# Reshaping a minibinder against a RelE/ParE family toxin

The starting design was a helical minibinder of 90 residues, laid with helices 1 and 4 against a bacterial type II toxin-antitoxin system toxin of the RelE/ParE family.

Target sequence: MSYNVIVSELARLDIEDAIEWYSAKQKGLGQKFLYTVKDCLKLLVINPLAYSKVYKEIRRVLTKKFSYALFYKIDRQEKLVTVYTVLHTSRNPELIGKRYNRFTE

Starting binder sequence: SEEEEFLFYKFELEMFLDEANEQTGGDPRVKALIKKLEKVDSIEAIIELAEELLKIAKEKAKEDPKKEYFYTFFIGALEPLINKMKKYLQ

In silico complex, binder last:
């Protein structure tokens, strides 16, 4: 029933960068961001098929409070979700494709 | 708190402005909005700046076919932020 969720090295660095950015702006805000990401990861454990594709087989789930998106792909046979990047929704969408190509290499 | 929400929306708009500044190559109107954001003291003021940015993005989408895809996505991400702020005030 549930999926295993893996966060790629690139996505981990994206999350760390965001945490640093918010922490520099306000005490405790980076931790709130991290909790929001963890909530999204829990949603992907339960039903990663619930969220729309945005580029090829890549799907996107939005954080509730912060304007961030987790970009991921699903291996249904292995019941595996891989989050390959985490980006603020203001970012250039071409970056989604560039990071996907780099991740799949 | 209202102070926490104000700061949160200010920081979110800052990210939109920073990206717009990069993608427009430093458009003077975007740079002016960045400076104005430093001085805001209310969520209403943040909304006004966000709406100005939205107007610029819509103009750029029509003017620059090469970046229309970016501006379309940018507008689609900025509008929900504006609506969330407006809903918070209501």

On helix 1, binder Phe8, Phe11, Met15 and Phe16 packed against target side chains including Trp21, Phe66 and His88, while Glu12 hydrogen-bonded to target Tyr22, Ser67 and His88. Helix 4 rested mainly on target Thr89, Asn92 and Pro93.

All structures and outcomes here were computed rather than measured, so every effect on binding is a prediction. Mutations were always in the binder, and each variant was built from and compared with the incumbent, the best design up to that point.

## 1. Phe73→Tyr + Ala77→Asn + Lys84→Gln

On helix 4, Phe73 packed against target Pro93, Ala77 lay on Thr89, and Lys84 hydrogen-bonded to the backbone of Lys64. The variant was superior by the score and became the incumbent.

Tyr73 and Asn77 both hydrogen-bonded to target Arg60. Tyr73 also packed on Pro93 and Ile96, Asn77 bonded to the Thr89 backbone, and Gln84 to the Lys65 backbone. Supplying acceptors for Arg60 plausibly helped, though no single mutation could be credited.

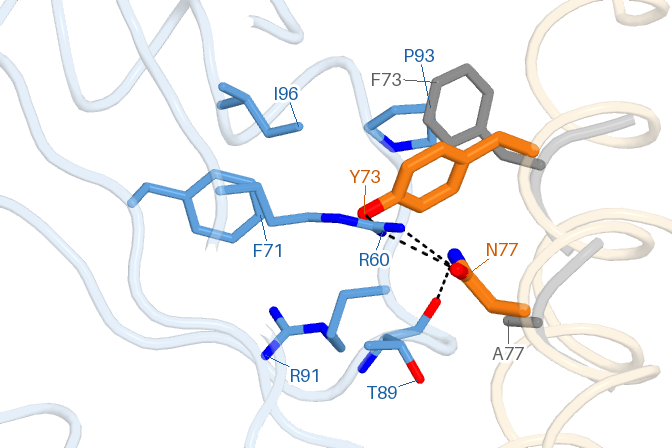
Phe73→Tyr and Ala77→Asn near target Arg60, Thr89, Pro93 and Ile96, with old side chains gray, new ones orange and target residues blue. Here and below, any dashes link polar atoms that lie close in one sampled model; the text counts only contacts that most of the models share.

## 2. Phe11→Leu + Asn77→Ser + Gln84→Ala

Phe11, on helix 1, touched target Trp21, Lys25 and Leu29; Asn77 and Gln84 held the bonds just described. By the score, this combination was inferior.

Leu11 no longer reached Leu29, Ser77 kept Thr89 but lost Arg60, and Ala84 had no lasting contact. Binder Glu12 also lost its bond to the Ser67 backbone. The missing hydrogen bonds were a likely, but unisolated, cause.

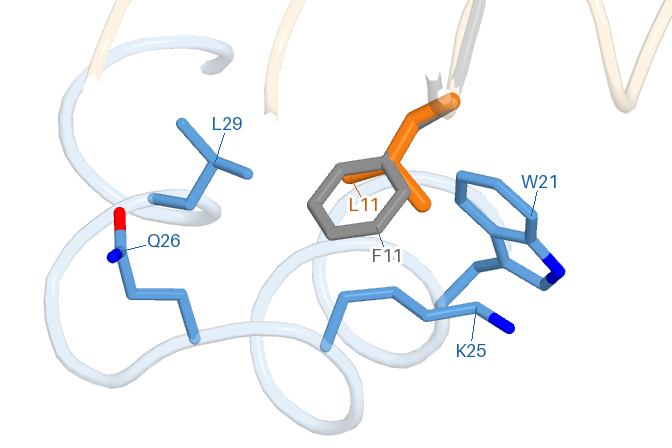
Phe11→Leu beside target Trp21, Lys25, Gln26 and Leu29.

## 3. Phe74→Tyr

Phe74, on helix 4, only grazed target Ser90. The score placed the variant below the incumbent.

Tyr74 likewise just brushed Ser90, and binder Phe16 lost its packing on Thr89. The added hydroxyl may have disturbed its neighbors without finding a target partner.

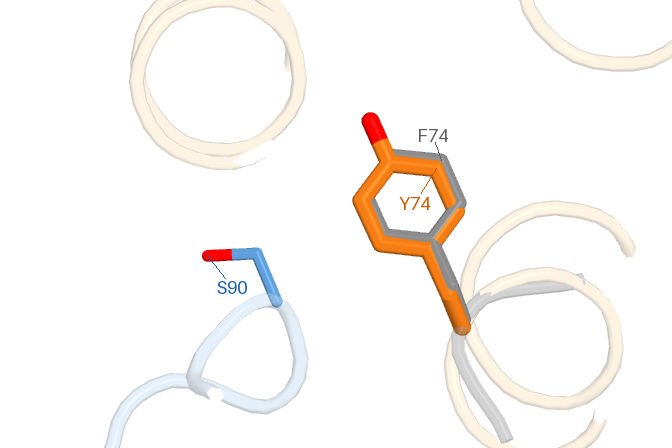
Phe74→Tyr near target Ser90.

## 4. Tyr69→Arg

Tyr69, on helix 4, packed against target Pro93. Arginine proved superior by the score and was carried forward.

Arg69 kept that packing, while binder Glu14 lost its salt bridge to Lys25. The contacts did not explain the gain. Attraction to nearby target Glu94 was possible, although no salt bridge formed there.

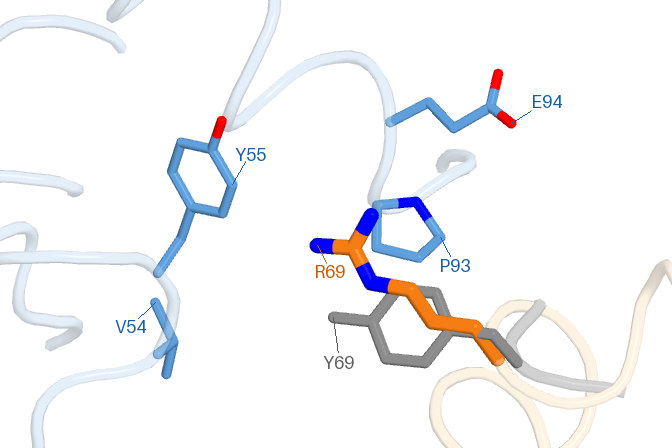
Tyr69→Arg among target Val54, Tyr55, Pro93 and Glu94.

## 5. Glu12→Leu + Phe74→Leu + Asn77→Ser

Glu12 hydrogen-bonded to target Tyr22, Ser67 and His88, Phe74 skimmed Ser90, and Asn77 linked Arg60 with Thr89. The result was far inferior by the score.

The binder could not be placed reliably on the target. Losing Glu12 was the leading suspect, since a leucine side chain cannot accept hydrogen bonds and Ser77 had allowed a pose in variant 2. The other mutations could still have contributed.

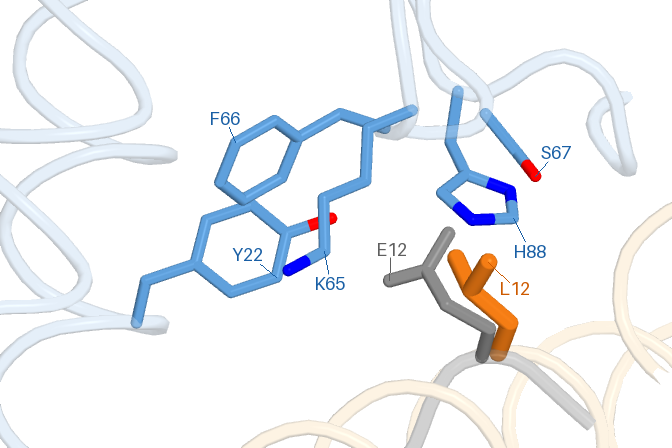
Glu12→Leu, overlaid on the earlier design's pose, near target Tyr22, Ser67 and His88.

## 6. Asn77→Arg

Asn77 bonded to target Arg60 and the Thr89 backbone. This mutation alone left the design far inferior by the score.

No dependable pose emerged. Arginine probably brought both excess bulk and a repelling charge next to Arg60, where the small, neutral amide had fitted.

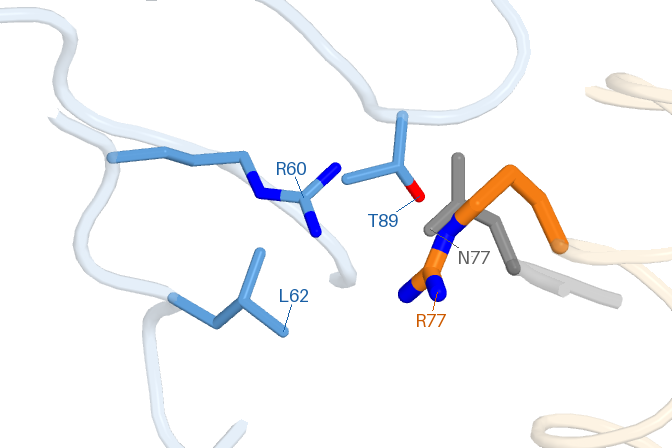
Asn77→Arg beside target Arg60, Leu62 and Thr89.

## 7. Phe16→Leu + Arg69→Tyr + Phe74→Tyr

Phe16, on helix 1, covered target His88, Thr89 and Ser90; Arg69 lay on Pro93, and Phe74 grazed Ser90. The score judged the variant far inferior.

Its position on the target was uncertain. Tyr69 and Tyr74 had each been unfavorable yet compatible with a pose, so removing the broad Phe16 ring may have tipped the balance.

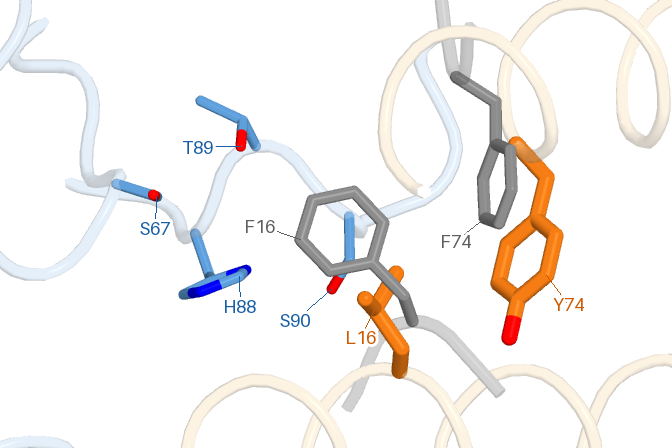
Phe16→Leu and Phe74→Tyr near target Ser67, His88, Thr89 and Ser90.

## 8. Glu68→Ala

Glu68, on helix 4, had no persistent target contact. The variant was about level by the score, and the incumbent stayed.

Ala68 made no contact either, consistent with a position outside the interface.

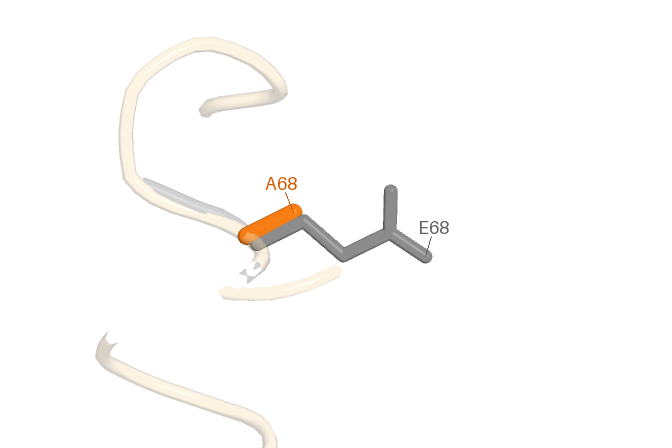
Glu68→Ala, with no target residue close enough to draw.

## 9. Glu4→Ala

Near the start of helix 1, Glu4 packed against target Gln26. Alanine was inferior by the score.

Ala4 made a backbone hydrogen bond to Gln26 but lost the packing. The acid may also have suited the nearby target Lys32, its salt-bridge partner in the starting design.

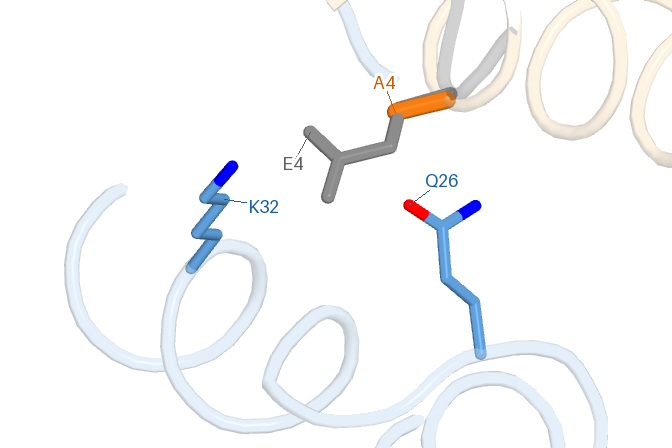
Glu4→Ala near target Gln26 and Lys32.

## 10. Arg69→Gln

Arg69 rested on target Pro93. With glutamine there, the design scored as inferior.

Gln69 had no stable contact, and binder Tyr73 lost Ile96. Salt bridges from binder Glu4 to Lys32 and Glu14 to Lys25 did not compensate. Arginine's reach, its charge, or both apparently mattered.

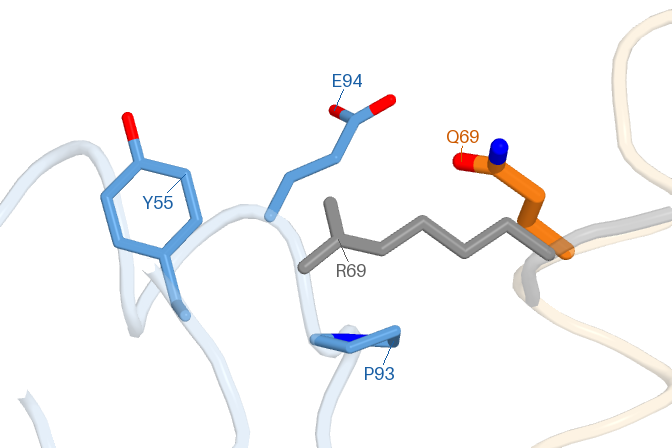
Arg69→Gln near target Tyr55, Pro93 and Glu94.

## 11. Glu19→Gln

Glu19, on helix 1, packed on target Ser90 and Arg91 and hydrogen-bonded to the Asn92 backbone. By the score, the amide was inferior to the acid.

Gln19 kept its packing but lost that bond, and several contacts shifted elsewhere. A carboxylate, the stronger acceptor, probably better suited a backbone NH beside the positive Arg91.

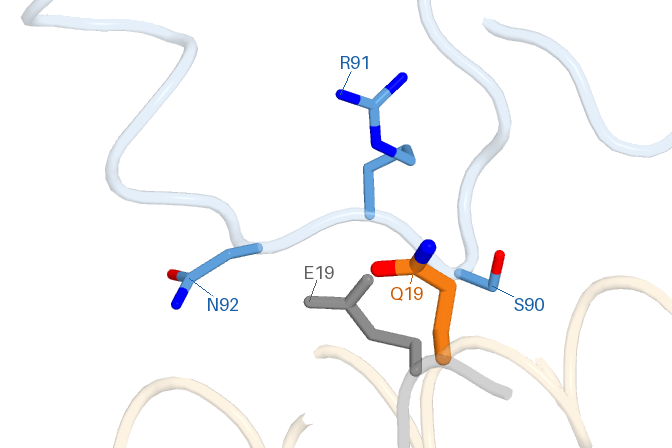
Glu19→Gln beside target Ser90, Arg91 and Asn92.

## 12. Phe11→Gly

In the incumbent, Phe11 packed against target Trp21 and Lys25. The variant was far superior by the score and took over as incumbent.

Gly11 scarcely met Trp21, but binder Phe8 gained packing on Tyr22 and Glu14 regained its salt bridge to Lys25. That bridge had also appeared in inferior variants, so it was unlikely to be the whole explanation. Glycine usually destabilizes helices, but here removing the side chain may have let helix 1 settle better. Leucine, in variant 2, would have retained much of the bulk.

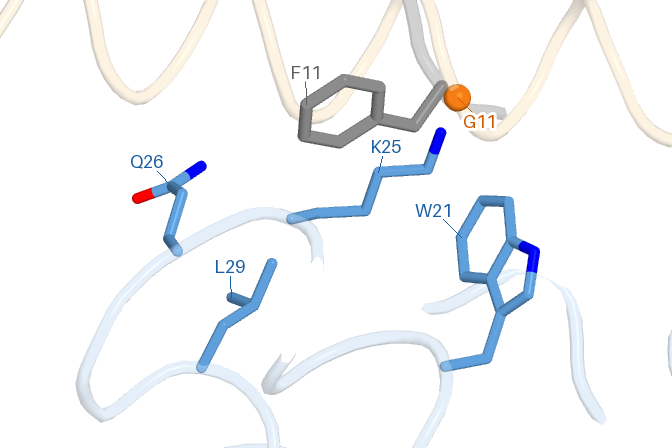
Phe11→Gly beside target Trp21, Lys25, Gln26 and Leu29.

## 13. Ala61→Lys + Glu68→Ala + Glu79→Gln

Ala61 on helix 3 and Glu68 and Glu79 on helix 4 all lacked lasting target contacts. The score was essentially unchanged, and the mutations were not kept.

The replacements also stayed clear of the target, suggesting that added positive charge away from the interface offered little.

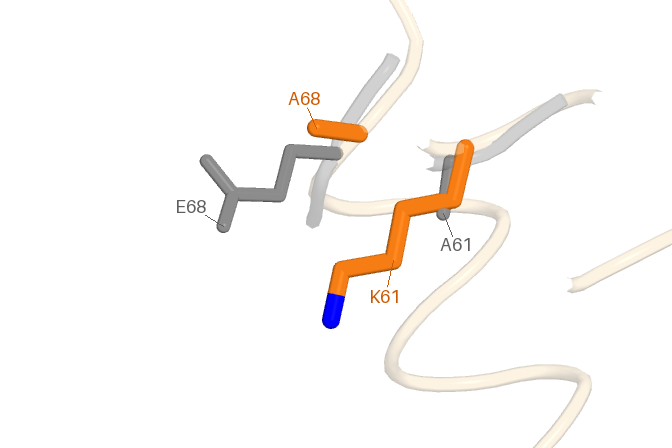
Ala61→Lys and Glu68→Ala, with no target residue within drawing range.

## 14. Leu7→Glu

Leu7, on helix 1, lightly touched target Gln26. The variant roughly tied with the incumbent, which was retained.

Glu7 formed no steady contact, so the original one had probably contributed little.

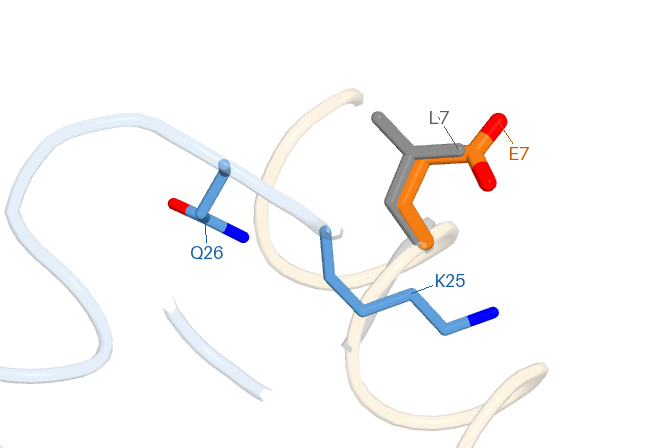
Leu7→Glu near target Lys25 and Gln26.

## 15. Leu7→Arg + Arg69→Gly + Leu81→Ala

Leu7 brushed target Gln26, Arg69 packed on Pro93, and Leu81, on helix 4, grazed Ser67. Together the mutations were far inferior by the score.

Arg7 skimmed Lys25 and Gln26, Gly69 hardly reached Pro93, and Ala81 still grazed Ser67. Binder Phe16 lost Thr89. Variant 10 made the loss of Arg69 a likely contributor, but repulsion from Lys25 or looser packing around Ala81 could have added to it.

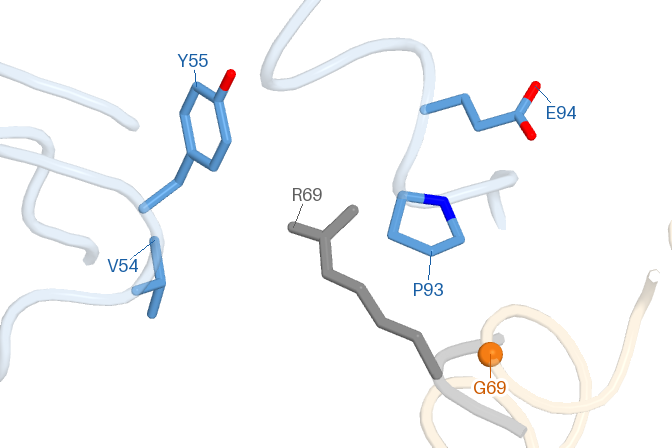
Arg69→Gly among target Val54, Tyr55, Pro93 and Glu94.

## 16. Leu7→Glu + Val40→Ala + Glu52→Ala

Leu7 lay at the edge of target Gln26, while Val40 in a loop and Glu52 on helix 3 had no sustained target contact. The score showed no clear difference, and the incumbent stood.

None of the new residues engaged the target, as expected for peripheral positions.

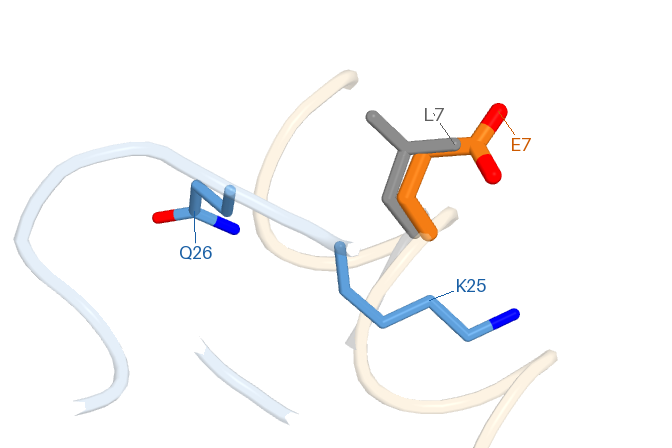
Leu7→Glu shown with target Lys25 and Gln26.

## The final design

The best design was variant 12, carrying Phe11→Gly + Tyr69→Arg + Phe73→Tyr + Ala77→Asn + Lys84→Gln. It was far superior to the start by the score, and its interface was predicted with confidence.

Final binder sequence: SEEEEFLFYKGELEMFLDEANEQTGGDPRVKALIKKLEKVDSIEAIIELAEELLKIAKEKAKEDPKKERFYTYFIGNLEPLINQMKKYLQ

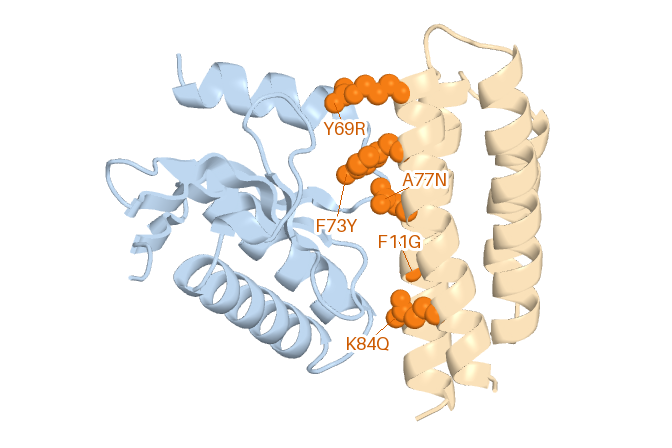
The final complex, with the target pale blue, the binder pale orange and the side chains that differ from the start as orange spheres.

## What the predictions favored

On binder helix 1, the predictions favored acids at position 4, near target Gln26, and position 19, beside Arg91 and Asn92. They also favored glycine over phenylalanine at position 11, opposite Trp21. Glu12 held the polar cluster of target Tyr22, Ser67 and His88, flanked by hydrophobic Phe8, Met15 and Phe16. Glu12 and Phe16 looked worth preserving, although each was changed only in combination.

On helix 4, they favored a long, positive arginine at position 69, over target Pro93. Tyr73 and Asn77 supplied neutral acceptors for target Arg60, and Gln84 met the Lys65 backbone; these three were supported as a group.

The predictions argued against arginine facing target Arg60, tyrosine at binder position 74, and shortening or neutralizing side chains that held hydrogen bonds. Changes away from the interface brought little. Around target Trp21, they favored leaving room over adding contact.